Target, a glutaredoxin domain-containing protein from Bacillaceae: MGEYNVVVYTSDSCIHCTKVLELLREWDISFTEKNISQNADFYKEMKEMGVYGAPVTFIDGQQVLGFQKRKLKKYLGIDEVSSYIRQRALSNQN

Starting binder, a nanobody: ELQLVESGGGLVQAGGSLTVSCAASGFTTFGILTHWSRQAPGKERELVAAIIYNGGIYYADTVKGRFTISRDNAKNTLYLQMNSLKPEDTAMYYCARIHGIRGIREYWGQGTQVTVSG

Predicted starting complex, target first:
Amino acid sequence: MGEYNVVVYTSDSCIHCTKVLELLREWDISFTEKNISQNADFYKEMKEMGVYGAPVTFIDGQQVLGFQKRKLKKYLGIDEVSSYIRQRALSNQN
Amino acid sequence: ELQLVESGGGLVQAGGSLTVSCAASGFTTFGILTHWSRQAPGKERELVAAIIYNGGIYYADTVKGRFTISRDNAKNTLYLQMNSLKPEDTAMYYCARIHGIRGIREYWGQGTQVTVSG
Repeated sequence: MGEYNVVVYTSDSCIHCTKVLELLREWDISFTEKNISQNADFYKEMKEMGVYGAPVTFIDGQQVLGFQKRKLKKYLGIDEVSSYIRQRALSNQN
Repeated sequence: ELQLVESGGGLVQAGGSLTVSCAASGFTTFGILTHWSRQAPGKERELVAAIIYNGGIYYADTVKGRFTISRDNAKNTLYLQMNSLKPEDTAMYYCARIHGIRGIREYWGQGTQVTVSG
């Protein structure tokens, strides 16, 4: 329990795949990598979900095609971190 | 089972130093935000220090320059080094981990008491 269910489909020799994985690691997000070049069943899975190119990231079932930093932040709830801290800081001034 | 356990609290003289720790079991990451908060008698719980997803560190104005938050990924442990302690720092200190703000899961420890006598 606890974290988002994050799955990233990747392929070999994929610069955008590398960028997605590096970003998730920088953000301390736990994820499962499914490399479609290493296992044809992963490519079959991806196609069954209507996606034909890597990288694709699924966050609790919501998909992010390619390297889209802003969309990844949104679906991971990271956009709300500043607001969370600000609201708690205002509460702490009581 | 997911559990956070604070330790290292105690009685300390004003001007002294103390480190409190927060050990985690069952967690694989620190989350998008991990923090120390404190609650003094008769007061609401207040945020003291936080580390966010990109490594950014945030402090309440009342502790800036005196307290240092850090984490040890290998030990899955969050720390708060408290220096130049004042009687007004007396409180129950809690650690927390926040996973996914929308659809949020907040995990809190049971707290460790810090008492600063002057």

The site centers on a helical stretch of the target bearing Ile78, Val81, Tyr84, Ile85 and Arg88, and extends to Trp27 and the loop residues Glu3, Tyr4, Asp28 and Ser30. The binder meets it mainly through its three variable loops, CDR1, CDR2 and CDR3. Numbering runs sequentially along each chain and follows no antibody scheme.

Each candidate makes one replacement in the running best, initially the starting binder. All structures and effects on binding are computed predictions, not measurements.

After G100V in CDR3, the binder is predicted to bind more loosely. Gly100 only grazes the target's Tyr4 and Leu76. Valine rests against target Gly77, but the binder's Thr28 and Thr29 each lose a hydrogen bond to target Glu3. A side chain that branches close to the backbone may shift the loop while adding too little contact to compensate.

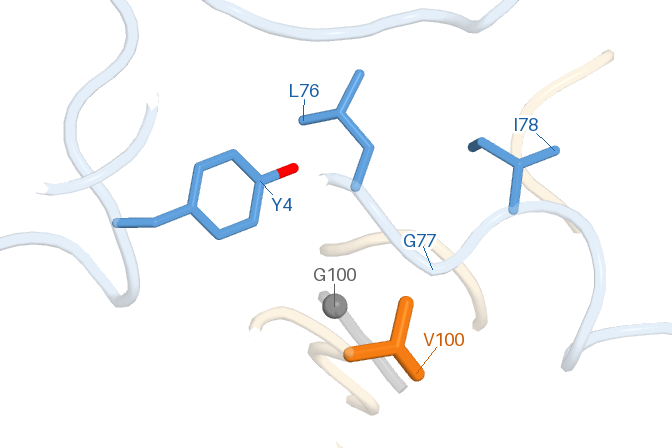
G100V near target Tyr4, Leu76, Gly77 and Ile78, with the old side chain in gray, the new one in orange and target residues in blue. Throughout, dashed lines are the polar contacts of just the one model drawn; the text follows the consensus of the predictions, so the two can differ.

Introduced into CDR2, Y53M is a large predicted setback for binding. Tyr53 lies against the target's Trp27, Ile78 and Val81, whereas the methionine variant cannot be placed reliably. Methionine is nonpolar but flexible, so this patch may need the broad, rigid face of a ring.

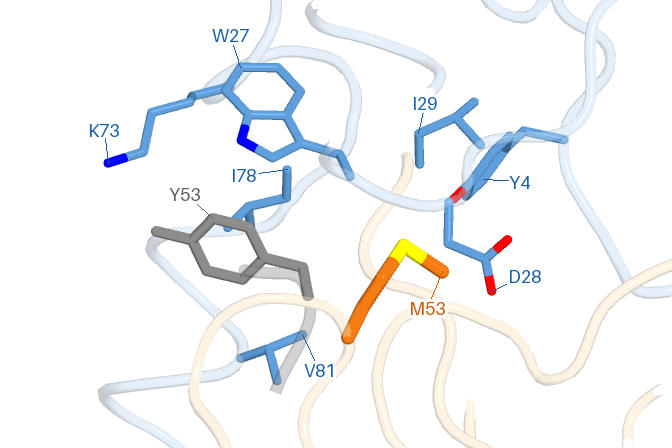
Y53M among target residues including Trp27, Ile78 and Val81.

Adding H35Y to CDR1 is expected to make binding weaker. His35 sits just within reach of target Tyr84, and with tyrosine the complex has no dependable arrangement. The larger ring may crowd the target helix, though there are no new contacts to confirm this.

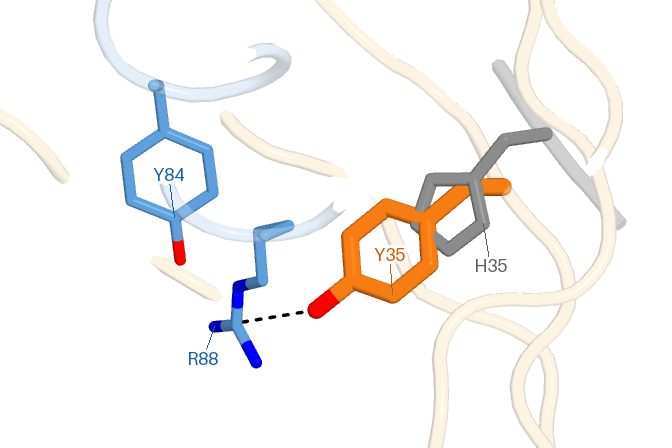
H35Y beside target Tyr84 and Arg88.

In simulations of the complex, the CDR1 variant T28N is predicted to bind more favorably than the running best. Thr28 hydrogen-bonds to target Glu3, and Asn28 keeps that partner through a backbone hydrogen bond. Elsewhere, the binder's Leu47 gains contact with target Ile85, and its Arg105 forms a salt bridge with target Asp60. The benefit may therefore come from a small resettling of the whole binder. T28N is carried forward.

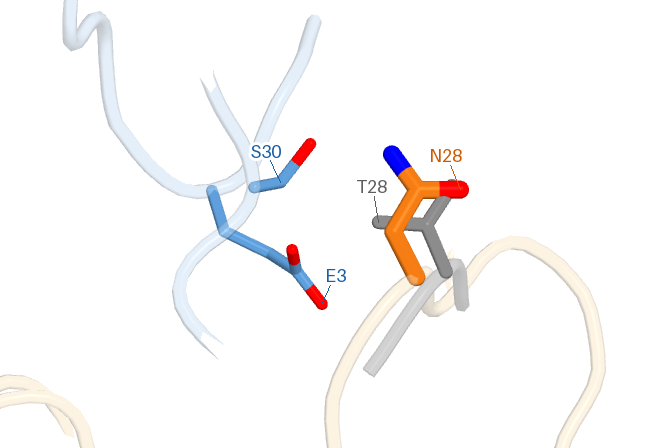
T28N beside target Glu3 and Ser30.

Carrying R105F in CDR3, the binder is predicted to bind worse than the running best. Arg105 pairs its positive charge with target Asp60, while phenylalanine finds no lasting partner. Giving up a salt bridge with nothing in return plausibly explains the decline.

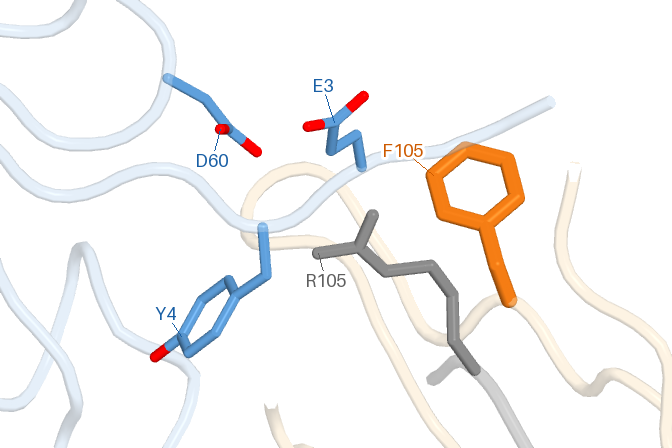
R105F near target Glu3, Tyr4 and Asp60.

After Y58N in CDR2, the binder is expected to bind about as before. Tyr58 leans on target Ile85, which the shorter asparagine hardly reaches, and the binder's Leu47 loses touch with Ile85 too. These contacts seem to contribute little in this setting. With no gain, the running best keeps its tyrosine.

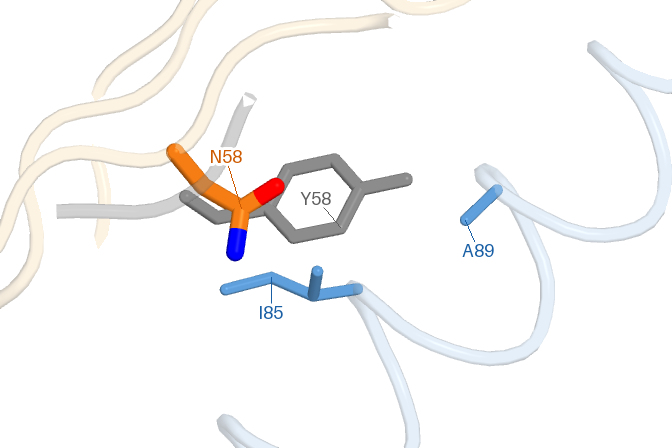
Y58N beside target Ile85 and Ala89.

Introduced into this binder, Y53E is expected to be a severe setback. The CDR2 ring that covers the target's Trp27, Ile78 and Val81 is gone, and no trustworthy binding geometry emerges. A negative charge is costly to bury against nonpolar groups, but since uncharged methionine also fares badly, loss of the ring may be the common cause.

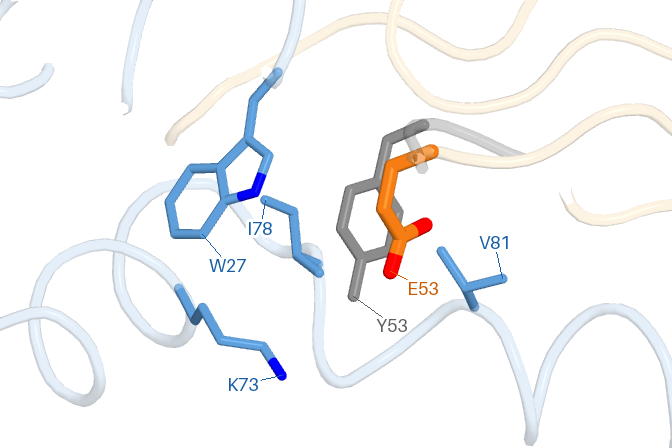
Y53E, with the variant laid onto the earlier design's pose, near target Trp27, Lys73, Ile78 and Val81.

Adding I98P to CDR3 is predicted to make binding much weaker. Ile98 presses against target Tyr84, and with proline the binder's placement becomes uncertain. Proline restricts the backbone and removes its amide hydrogen, so it may distort the loop as well as sacrifice that contact.

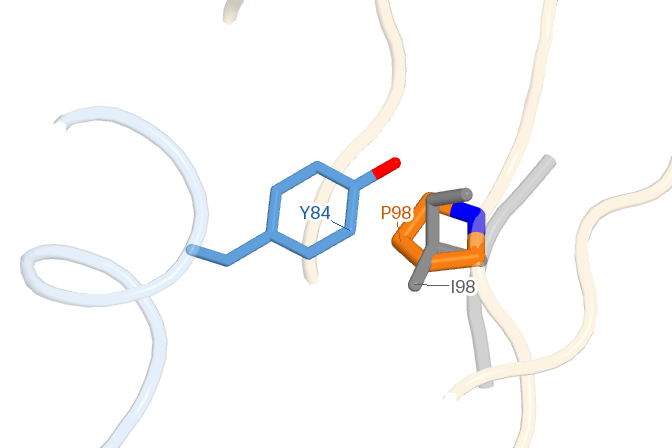
I98P beside target Tyr84.

In the modelled complex, the CDR3 variant I101V binds about as favorably as the running best. Both side chains nestle against the target's Tyr4, Ile59, Asp60 and Leu76. Valine is likewise branched and nonpolar, and being one carbon smaller apparently costs it little. Ile101 stays.

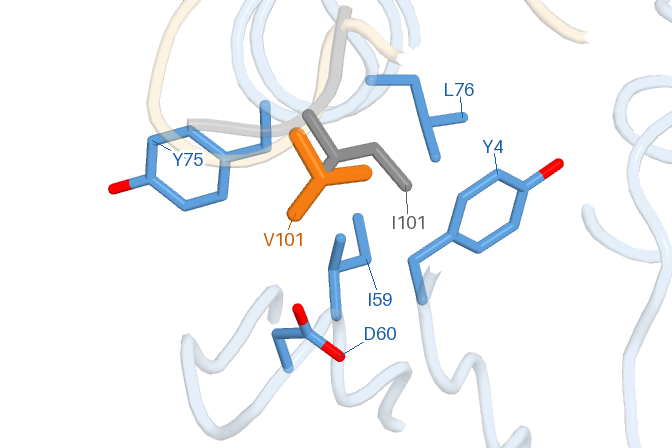
I101V among target Tyr4, Ile59, Asp60, Tyr75 and Leu76.

Carrying G100F in CDR3, the binder is predicted to bind far better than the running best. Where glycine merely brushes the target's Leu76 and Gly77, phenylalanine spreads across its Gly77, Glu80, Val81 and Tyr84. The binder's Thr29 and Gly31 also gain hydrogen bonds to target Asp28, and its Tyr58 reaches target Ala89. In exchange, binder Asn28 and Thr29 give up backbone hydrogen bonds to target Glu3, and binder Arg105 loses its salt bridge.

Valine at this position also costs bonds to target Glu3, but it reaches only Gly77. The ring probably covers enough of the helix to make the trade worthwhile. G100F joins T28N in the running best.

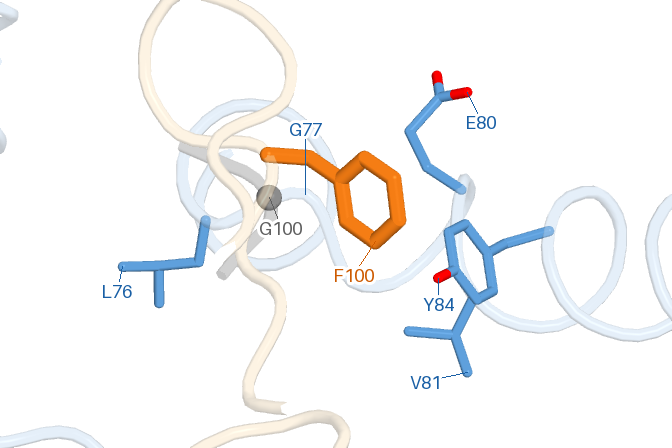
G100F with target Leu76, Gly77, Glu80, Val81 and Tyr84.

After I57T in CDR2, the binder is predicted to bind tighter. Neither side chain stays in touch with the target. Elsewhere, binder Glu106 gains a hydrogen bond to target Tyr84, while the binder's Leu47, Tyr53 and Arg71 part from the target's Ile85, Val81 and Asp28, respectively. These shifts do not clearly explain the gain, although a polar residue may better suit a position outside the interface. I57T is carried forward with the other two replacements.

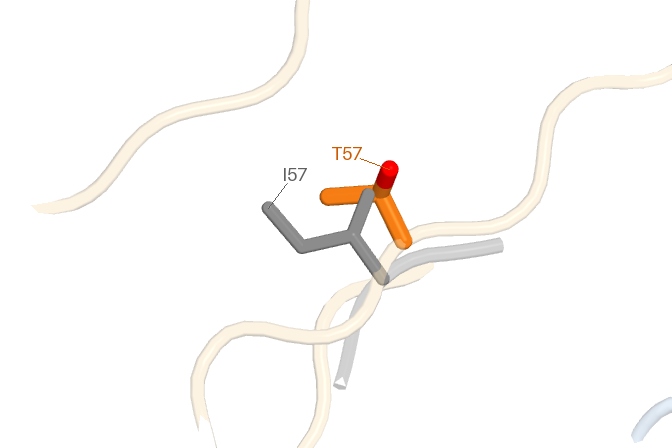
I57T, with no target residue close enough to be drawn.

Introduced into CDR3, H99L is a major predicted setback. Histidine and leucine both touch the target's Glu3 and Tyr4, but CDR1 rearranges. The binder's Asn28 and Thr29 move against target Gly2 and Tyr4, while hydrogen bonds from its Asn28 to target Ser30 and from its Phe30 to target Asp28 disappear. A flat, polar histidine may suit the acidic neighbor better and help keep CDR1 in position.

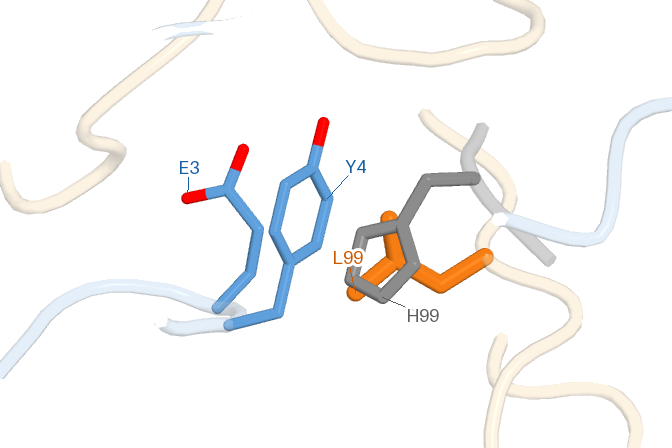
H99L beside target Glu3 and Tyr4.

Adding T29Y to CDR1 is expected to weaken binding greatly. Thr29 fits against the target's Asp28 and Ser30 and hydrogen-bonds to the Asp28 backbone. Tyrosine loses that bond and lies against target Tyr4 and Ser30, and the neighboring binder residues Asn28 and Phe30 lose hydrogen bonds as well. The ring appears too bulky for a place where the two backbones approach closely.

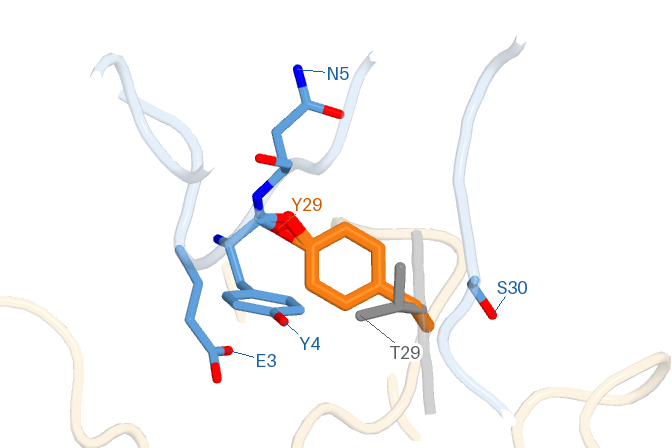
T29Y, with the old binder laid onto the new pose, near target Glu3, Tyr4, Asn5 and Ser30.

In the modelled complex with the target, the CDR3 variant I101G binds far less favorably than the running best. Ile101 sits against the target's Tyr4, Asp60 and Leu76, whereas glycine only skims its Gln62 and Tyr75. CDR1 also loses hydrogen bonds, and new polar links from binder Arg71 and Asn73 to target Asp28 do not make up the difference. Given the earlier tolerance of valine, this position seems to allow trimming of its nonpolar side chain but not removal.

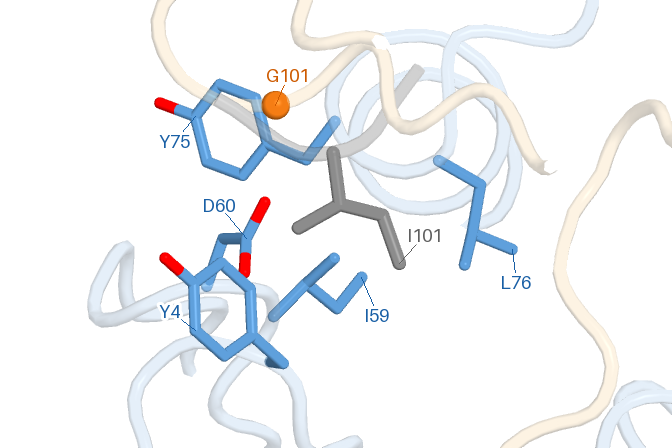
I101G among target Tyr4, Ile59, Asp60, Tyr75 and Leu76.

Carrying L33M in CDR1, the binder is expected to bind far worse than the running best. Leu33 touches both Tyr84 and Ile85 of the target, and methionine keeps only Tyr84. Binder His35 loses its hold on that tyrosine, and binder Tyr58 meets target Leu90 and Ser91 further along the chain. Leucine's branched shape may be what keeps the target helix seated.

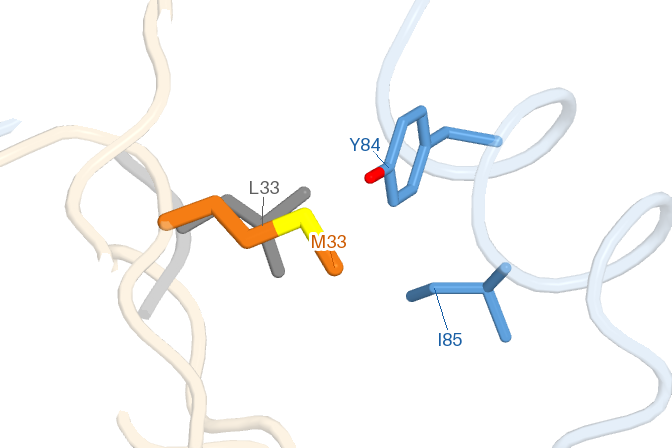
L33M beside target Tyr84 and Ile85.

After I98E in CDR3, the binder is predicted to bind much more loosely. Glutamate keeps isoleucine's contact with target Tyr84, adds a hydrogen bond to it and forms a salt bridge with target Arg88. However, the binder's Phe30 and Gly31 lose their backbone bonds to target Asp28, and its His35 no longer bonds to Tyr84. The new interactions probably cannot repay those losses and the cost of stripping water from a charge.

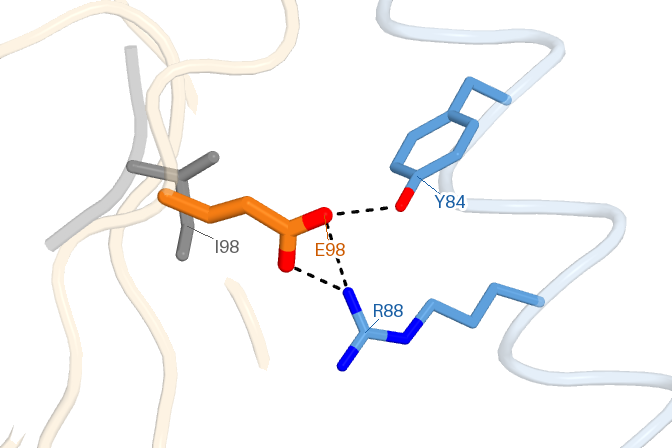
I98E, with the old binder laid onto the new pose, beside target Tyr84 and Arg88.

Introduced into CDR1, L33W is a large setback for predicted binding. Tryptophan retains leucine's contacts with target Tyr84 and Ile85 and extends to Val81 and Arg88. Yet the binder's Asn28, Phe30 and His35 all lose hydrogen bonds to the target. The big ring may act as a wedge, touching more of the helix while displacing its own neighbors.

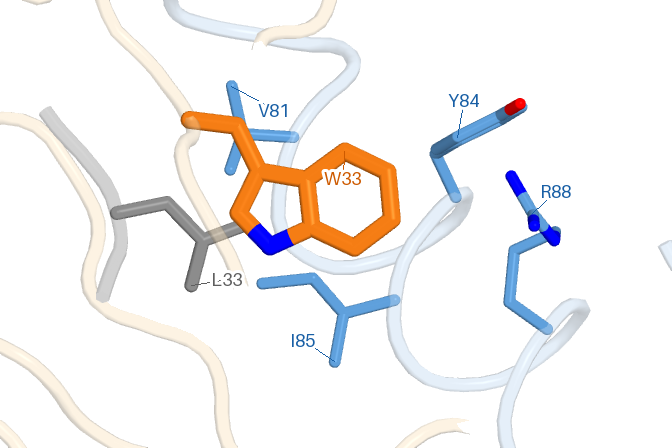
L33W among target Val81, Tyr84, Ile85 and Arg88.

Adding I52L to CDR2 is expected to make binding far weaker. Both isomers rest on target Val81, so the contacts do not explain the result. Moving the branch point away from the backbone may subtly alter the fit of the loop.

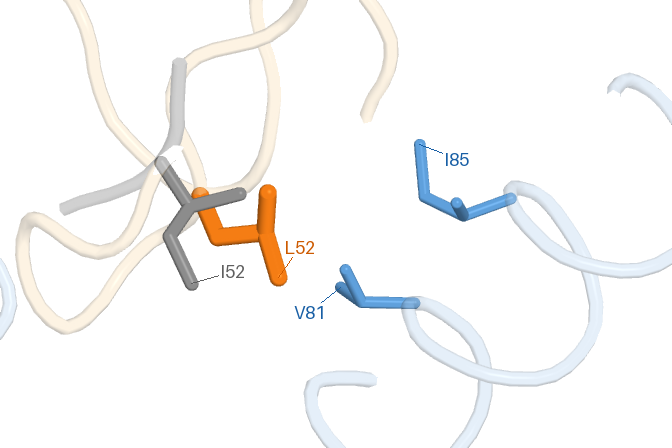
I52L beside target Val81 and Ile85.

The best design overall carries T28N, I57T and G100F. It is predicted to bind far better than the starting binder, and its interface is modelled with confidence.

Final binder: ELQLVESGGGLVQAGGSLTVSCAASGFNTFGILTHWSRQAPGKERELVAAIIYNGGTYYADTVKGRFTISRDNAKNTLYLQMNSLKPEDTAMYYCARIHFIRGIREYWGQGTQVTVSG

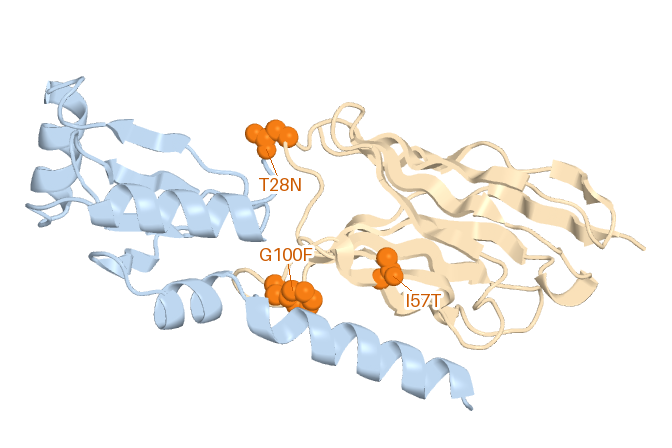
The whole final complex, with the target in pale blue, the binder in pale orange and the side chains that differ from the start as orange spheres.

Against this target, the predictions favor a closely fitted, largely nonpolar surface over the helical part of the site. On the binder, that means an aromatic ring at position 100 spanning target Gly77, Glu80, Val81 and Tyr84, and Tyr53 against target Trp27 and Ile78. Branched aliphatic side chains complete the surface: binder Leu33 and Ile98 on target Tyr84, binder Ile52 on target Val81, and isoleucine or valine at position 101 against target Tyr4 and Leu76.

Along the target's loops, the predictions favor compact polar residues. The binder's Asn28 and Thr29, with the backbone of its Phe30 and Gly31, hydrogen-bond to target Ser30 and Asp28, while its His99 lies beside target Glu3 and Tyr4. Elsewhere on the binder, histidine is preferred to tyrosine at 35, threonine to isoleucine at 57, and arginine to phenylalanine at 105, although the last comparison involves a salt bridge that the final design lacks.

The predictions disfavor extra bulk at binder positions 29, 33 and 35, loss of the ring at 53, proline or glutamate at 98, leucine at 99, valine at 100 and glycine at 101. Even conservative replacements at 33 and 52 fare badly. A new contact is best judged by what happens around it, especially whether CDR1 keeps its hydrogen bonds to the target's Asp28 and Ser30.